# Side-chain edits to a minibinder against UbiE

The target was the bacterial protein UbiE, a C-methyltransferase of ubiquinone and menaquinone biosynthesis. The site comprised a helical stretch near its N-terminus, together with a loop and the adjoining helix from much later in the chain.

Target sequence: MLKSNSNYSKLQPMYPLLIQQFVDDYNLSKGIAVDIGVGPGWLGMEMAKITDMKIIFLDISQESLDMAKKNVEALDVDNEVDFVQADVQAIPMEDNFADFIMSRGSIWFWKEPEKGLQEIYRILKPGGVAIVGGGLGRYLPASMRARLQEALKQGLIQRNEKRPDLEAFKGIVEKAALPNYQILTDGEGGGGRWVEIRK

The binder had 78 residues and faced this site with two helices.

Starting sequence: MEIEQIIAENEEELRLLGESAKEAIKLMKEFAETKGSEDDEEKVIKIINAARVVYLRLQAFYVMAVADLEEYLESLRQ

Predicted complex (target, then binder):
Amino acid sequence: MLKSNSNYSKLQPMYPLLIQQFVDDYNLSKGIAVDIGVGPGWLGMEMAKITDMKIIFLDISQESLDMAKKNVEALDVDNEVDFVQADVQAIPMEDNFADFIMSRGSIWFWKEPEKGLQEIYRILKPGGVAIVGGGLGRYLPASMRARLQEALKQGLIQRNEKRPDLEAFKGIVEKAALPNYQILTDGEGGGGRWVEIRK
Amino acid sequence: MEIEQIIAENEEELRLLGESAKEAIKLMKEFAETKGSEDDEEKVIKIINAARVVYLRLQAFYVMAVADLEEYLESLRQ
Repeated sequence: MLKSNSNYSKLQPMYPLLIQQFVDDYNLSKGIAVDIGVGPGWLGMEMAKITDMKIIFLDISQESLDMAKKNVEALDVDNEVDFVQADVQAIPMEDNFADFIMSRGSIWFWKEPEKGLQEIYRILKPGGVAIVGGGLGRYLPASMRARLQEALKQGLIQRNEKRPDLEAFKGIVEKAALPNYQILTDGEGGGGRWVEIRK
Repeated sequence: MEIEQIIAENEEELRLLGESAKEAIKLMKEFAETKGSEDDEEKVIKIINAARVVYLRLQAFYVMAVADLEEYLESLRQ
């Protein structure tokens, strides 16, 4: 008999589908990808499974990086990986460093999110793309996304937490004064709010 | 959740899965008609990605169906 952890198990299919969406949207295959605010490392791990990219796991929490390292080691992928403890507001990487940058669910915790977005832009290579924000992705079937969104909302209410809506998110991004960006959602009626940054 | 609602939601997911499978087949057929060009590798990669979407949607269906059935099973144990 298979067992699942209710809301956590239901969320697991989202990670590979979101990464497949990014691979398709941005033609990702090789180069340097940075995953910012990684938690257990699920997004970076899924990227490693289907690309030849070097994956840099960046998080302010060493506990998160330790957990991500353990999970990545168990995965046994050939990709080069690195783990970097840093504040996104001061990324210890040179200008024009990464081909792709992703961050899901982290920006809500940045003290000055406009500085984090500016640092992301700084370390992007010319022609590079970053996708930052939160959502379940457009590849997740709409009925699954709606049910998961409701469950996640109830979790926020339980923890007495709030996240910016789309309009507030646009305001946050505008403060960063990025030269080339657009705001995305997870499709018609799909929720989510992402900033796509191009250099 | 009632068993009838579980059925209805999972039927819609299976329909969407079927559409993903049809897309993968369509791309295979298009490649067969246009192979032998310099972009053959890119076309094959698109087919692989489309096939992976089919697999990932099947995985999503399984996870949701099991979660729904576990909730239903729990209701029988009360």

Structures and effects on binding alike were computed with a predictive model, and none was measured. Each trial made an edit to the baseline, the best design up to that point, and was compared with it.

## Asparagine in place of Glu9

With asparagine in place of Glu9, on the binder's first helix, predicted binding was improved. Glutamate had packed against the target's Arg147 and formed a salt bridge with it, whereas the shorter, neutral asparagine only grazed that residue. The contacts did not explain why giving up a charge pair helped. The edit was carried forward.

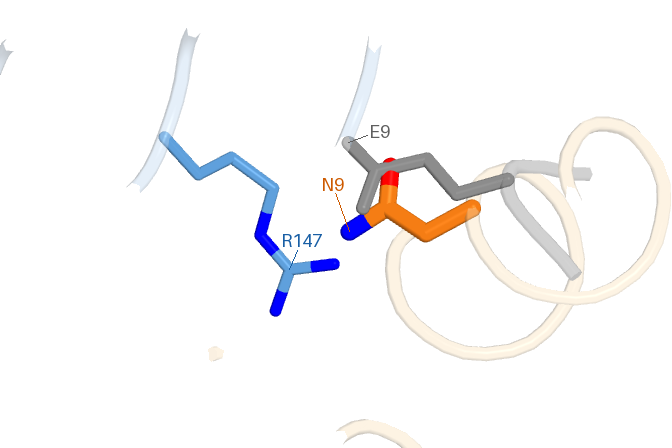
Asparagine (orange) in place of Glu9 (gray), with the target's Arg147 in blue. Only one of the repeated predictions is pictured each time, with dashes for its possible hydrogen bonds; a bond that most other predictions lack is treated as absent in the text.

## Threonine in place of Asn49

Threonine in place of Asn49, on the second helix, left predicted binding essentially unchanged. Asparagine had hydrogen-bonded to the target's Gln20 and Asp24, while threonine retained only the packing against Gln20. Elsewhere, the binder's Arg52 lost packing contacts, and Asn9, Phe61 and Met64 gained them. The hydrogen bonds may have been dispensable or offset by these shifts. The baseline was kept.

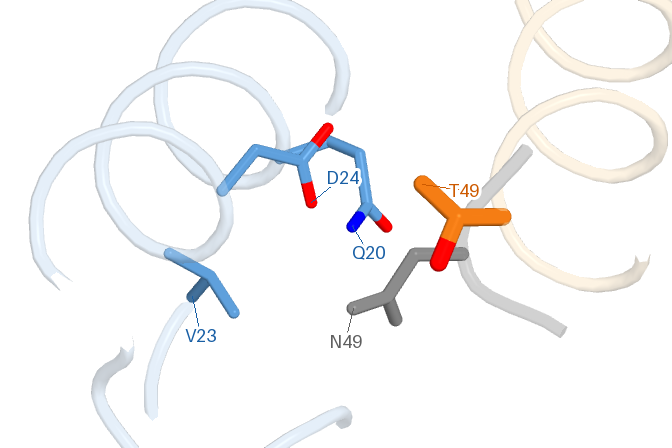
Threonine in place of Asn49, with the target's Gln20, Val23 and Asp24.

## Leucine in place of Ala67

A variant with leucine in place of Ala67, late in the second helix, underperformed in silico and was set aside. Alanine had rested against the target's Lys10, and leucine reached Ser9 as well. The binder's Met64 gained contact with the target's Arg147, but its Glu13 lost contact with the target's Met144. The added bulk may have shifted how the binder sat.

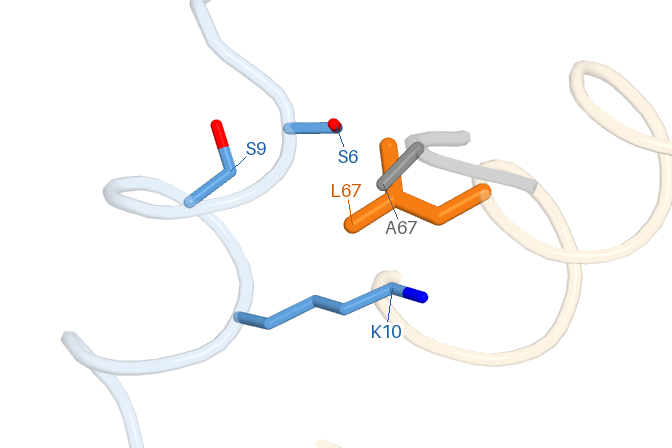
Leucine in place of Ala67, with the target's Ser6, Ser9 and Lys10.

## Aspartate in place of Met64

Aspartate in place of Met64, on the second helix, produced a large predicted loss. Methionine had lain against the target's Lys10 and Met144, and the variant could not be placed reliably on the target. A short, charged side chain was probably a poor substitute for that nonpolar packing. Met64 was retained.

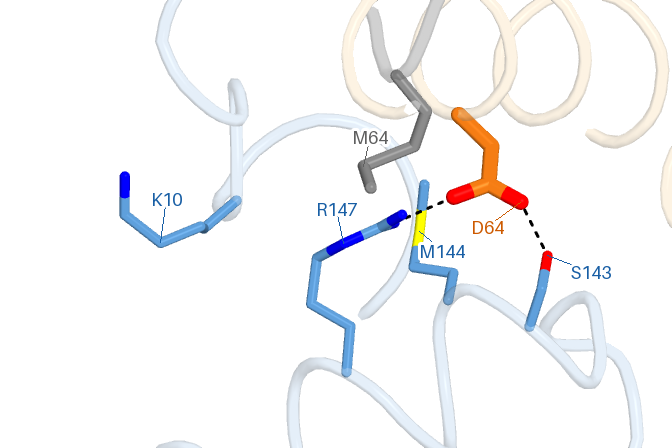
Aspartate in place of Met64, with the target's Lys10, Ser143, Met144 and Arg147.

## Leucine in place of Asp68

Leucine in place of Asp68, one turn further along, was predicted to destabilize the complex severely. Aspartate had formed a salt bridge with the target's Arg147, and no dependable binding geometry emerged after the edit. Leucine cannot pair with a positive charge, which may account for the result. The edit was dropped.

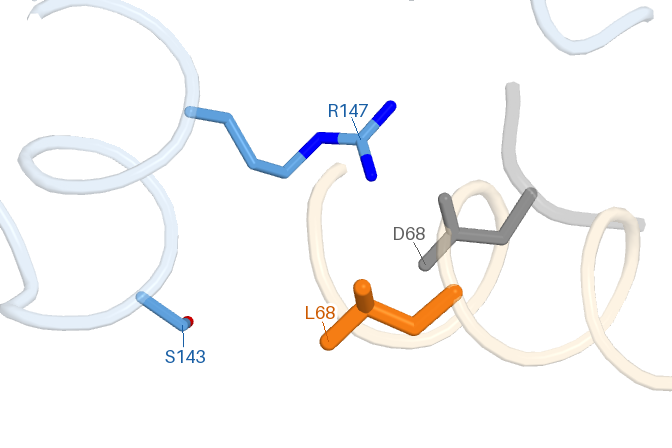
Leucine in place of Asp68, with the target's Ser143 and Arg147.

## Threonine in place of Leu56

With threonine in place of Leu56, on the second helix, predicted binding was sharply reduced. Leucine had packed against Pro16, Leu17 and Gln20 of the target, while the variant's position was uncertain. Threonine, being smaller, more polar and less suited to helices, probably could not cover this largely nonpolar patch. Leu56 stayed.

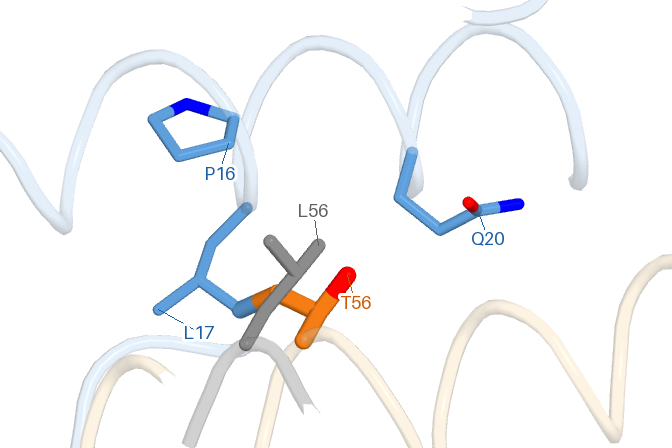
Threonine in place of Leu56, with the target's Pro16, Leu17 and Gln20.

## Arginine in place of Met64

The design with arginine in place of Met64 underperformed in silico by a wide margin and was discarded. No credible arrangement replaced the one in which methionine met the target's Lys10 and Met144. Arginine offered length, but would have brought positive charge near the target's Lys10 and Arg147. Taken with the aspartate result, this suggested that the position needed nonpolar character and tolerated neither charge.

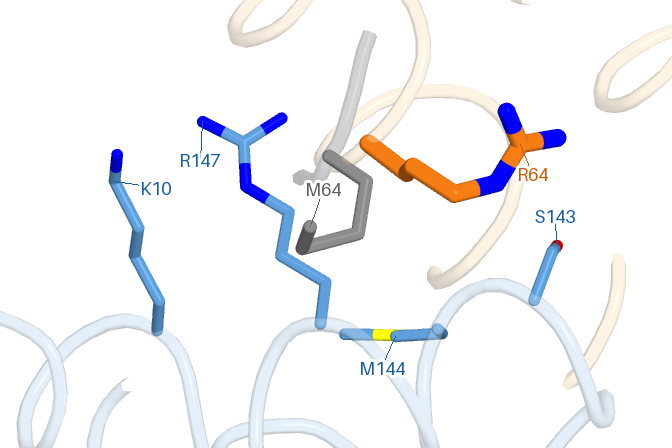
Arginine in place of Met64, with the target's Lys10, Ser143, Met144 and Arg147.

## Arginine in place of Ala60

Arginine in place of Ala60, on the second helix, led to a large predicted loss. Alanine's methyl group had sat against the target's Pro13 and Met144, where the two parts of the site met. The variant had no well-defined placement, plausibly because a long, charged side chain could not fit that nonpolar space. Alanine was kept.

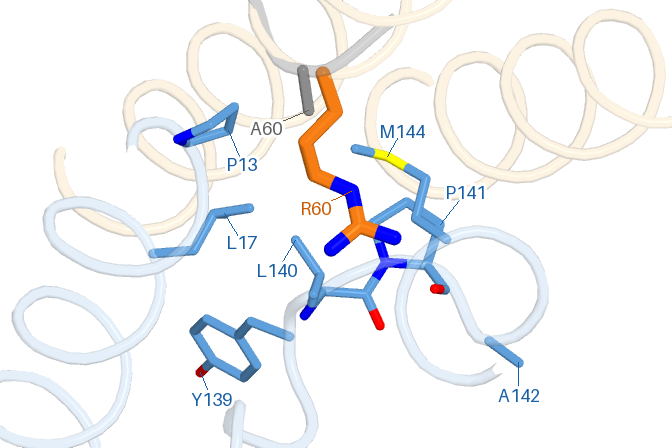
Arginine in place of Ala60, laid onto the earlier design's pose, with target residues including Pro13, Leu17, Leu140 and Met144.

## Aspartate in place of Tyr62

Aspartate in place of Tyr62, also on the second helix, greatly reduced predicted binding and was not adopted. Tyrosine had touched the target's Leu2 in the starting design but had no consistent partner in the baseline, and the variant could not be positioned with confidence. Contacts therefore did not explain the loss, though the ring may have supported the binder's own fold.

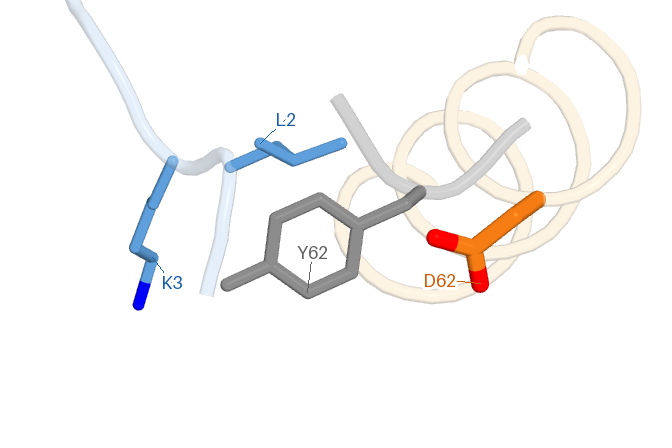
Aspartate in place of Tyr62, with the target's Leu2 and Lys3.

## Glutamine in place of Arg52

Glutamine in place of Arg52, on the second helix, performed on a par with the baseline in silico. Arginine had hydrogen-bonded to the target's Gln20 and packed against both Gln20 and Ile50. Glutamine kept just the Gln20 packing, while the binder's Glu70 picked up a contact with the target's Met1. Arginine's charge and reach thus appeared inessential, and the baseline stood.

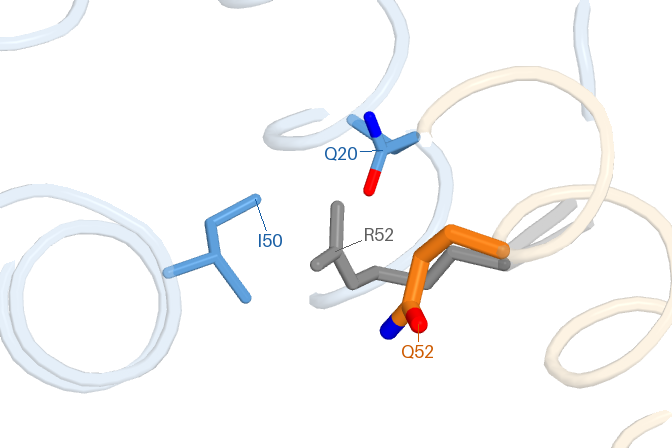
Glutamine in place of Arg52, with the target's Gln20 and Ile50.

## Proline in place of Asp68

Proline in place of Asp68 was predicted to destabilize the complex strongly. The edit removed the carboxylate that had paired with the target's Arg147 and left the binding geometry unresolved. As with leucine, the missing charge was a plausible cause, and proline may also have distorted the helix. Asp68 remained.

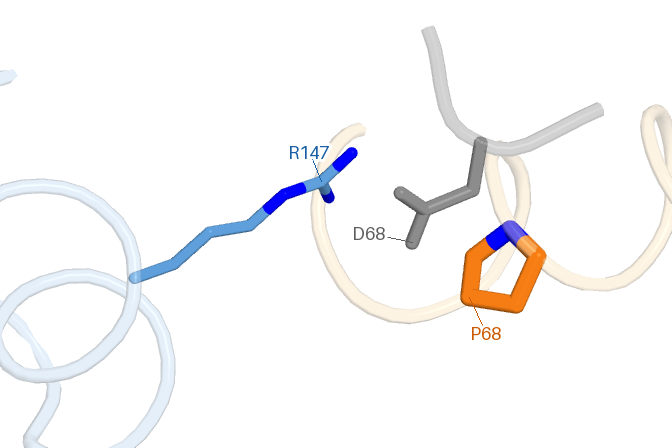
Proline in place of Asp68, with the target's Arg147.

## Methionine in place of Val53

With methionine in place of Val53, on the second helix, predicted binding was reduced. Valine had leaned on Tyr139 in the target's loop, and the variant gave no reliable structure for comparison. Since both side chains are nonpolar, methionine's length or flexibility was the likelier difficulty. Valine was retained.

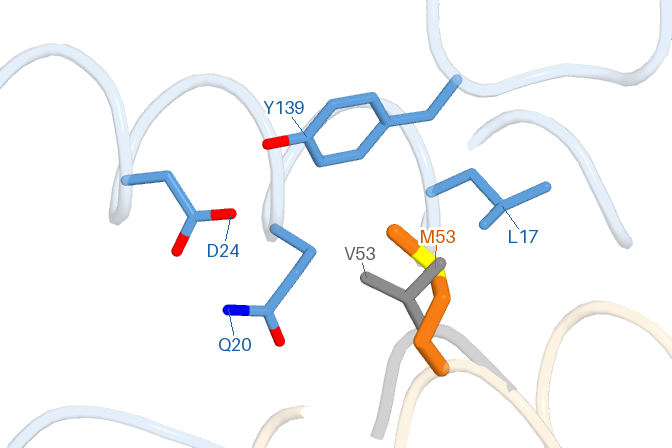
Methionine in place of Val53, with the target's Leu17, Gln20, Asp24 and Tyr139.

## Glutamine in place of Arg57

Glutamine in place of Arg57, on the second helix, produced a large predicted gain. Like arginine, it hydrogen-bonded to the backbone of the target's Tyr139 and packed against Pro141, but it also contacted Leu17. Elsewhere, the binder's Asn9 and Met64 gained packing with the target's Arg147, as did its Phe61 with Met144. The target's Gln20 lost a hydrogen bond from Asn49 and packing from Arg52.

A shorter, neutral donor may have suited these nonpolar surroundings and let the binder settle closer to the target's later helix. This variant became the baseline.

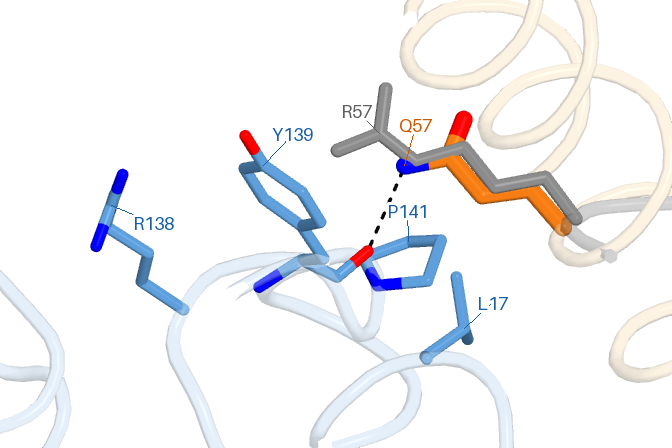
Glutamine in place of Arg57, with the target's Leu17, Arg138, Tyr139 and Pro141.

## Histidine in place of Arg52

Histidine in place of Arg52 made no appreciable difference to predicted binding. It preserved the hydrogen bond to the target's Gln20 but not the contact with Ile50, and the binder's Leu16 gained contact with the target's Ser143. As with glutamine, the result suggested a tolerant position. The edit was not carried forward.

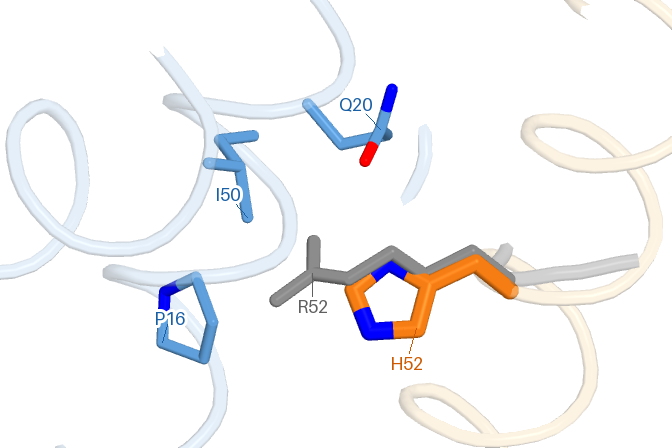
Histidine in place of Arg52, with the target's Pro16, Gln20 and Ile50.

## Aspartate in place of Glu13

The variant with aspartate in place of Glu13, on the first helix, outperformed the baseline in silico. Aspartate kept glutamate's packing against the target's Met144 and its salt bridge with Arg147, and added a hydrogen bond to Ser143. The binder's Glu12 and Leu16 also came against Ser143, while its Asp68 gave up the bridge to Arg147. The shorter acid may have drawn the first helix closer while preserving the charge pair. The edit was kept.

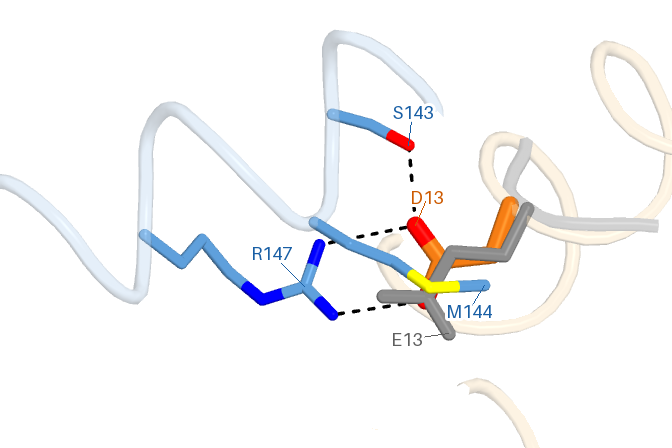
Aspartate in place of Glu13, with the target's Ser143, Met144 and Arg147.

## Asn9, Asp13 and Gln57 together

The best design overall carried asparagine in place of Glu9, aspartate in place of Glu13 and glutamine in place of Arg57. It far outperformed the starting design in silico, and its interface was predicted with confidence.

Final sequence: MEIEQIIANNEEDLRLLGESAKEAIKLMKEFAETKGSEDDEEKVIKIINAARVVYLQLQAFYVMAVADLEEYLESLRQ

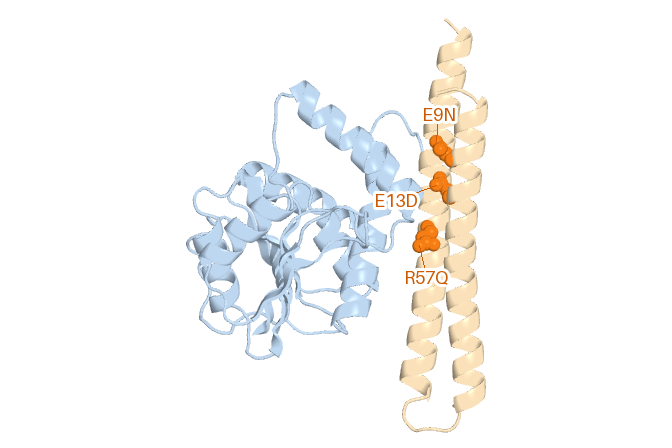
The final complex, with the target in pale blue, the binder in pale orange and the side chains that differ from the start as orange spheres.

## What the predictions favored

The predictions favored a nonpolar core on the binder's second helix: compact valine at 53 against the target's Tyr139, leucine at 56 against Pro16 and Leu17, small alanine at 60 against Pro13, and methionine at 64 against Met144, Arg147 and Leu148.

Around that core, they preferred shorter polar side chains: glutamine at binder position 57 for the target's Tyr139 backbone, aspartate at 13 for Ser143 and Arg147, and asparagine at 9 beside Arg147. Aspartate was also favored at 68, where it finally paired with the target's Lys10. Binder positions 49 and 52 accepted the polar alternatives tried.

On this computed evidence, the binder edits to avoid were charge at 64, larger side chains at 53, 60 and 67, a small polar residue at 56, and leucine or proline at 68. Aspartate in place of Tyr62 was also disfavored, even though that tyrosine made no lasting contact with the target.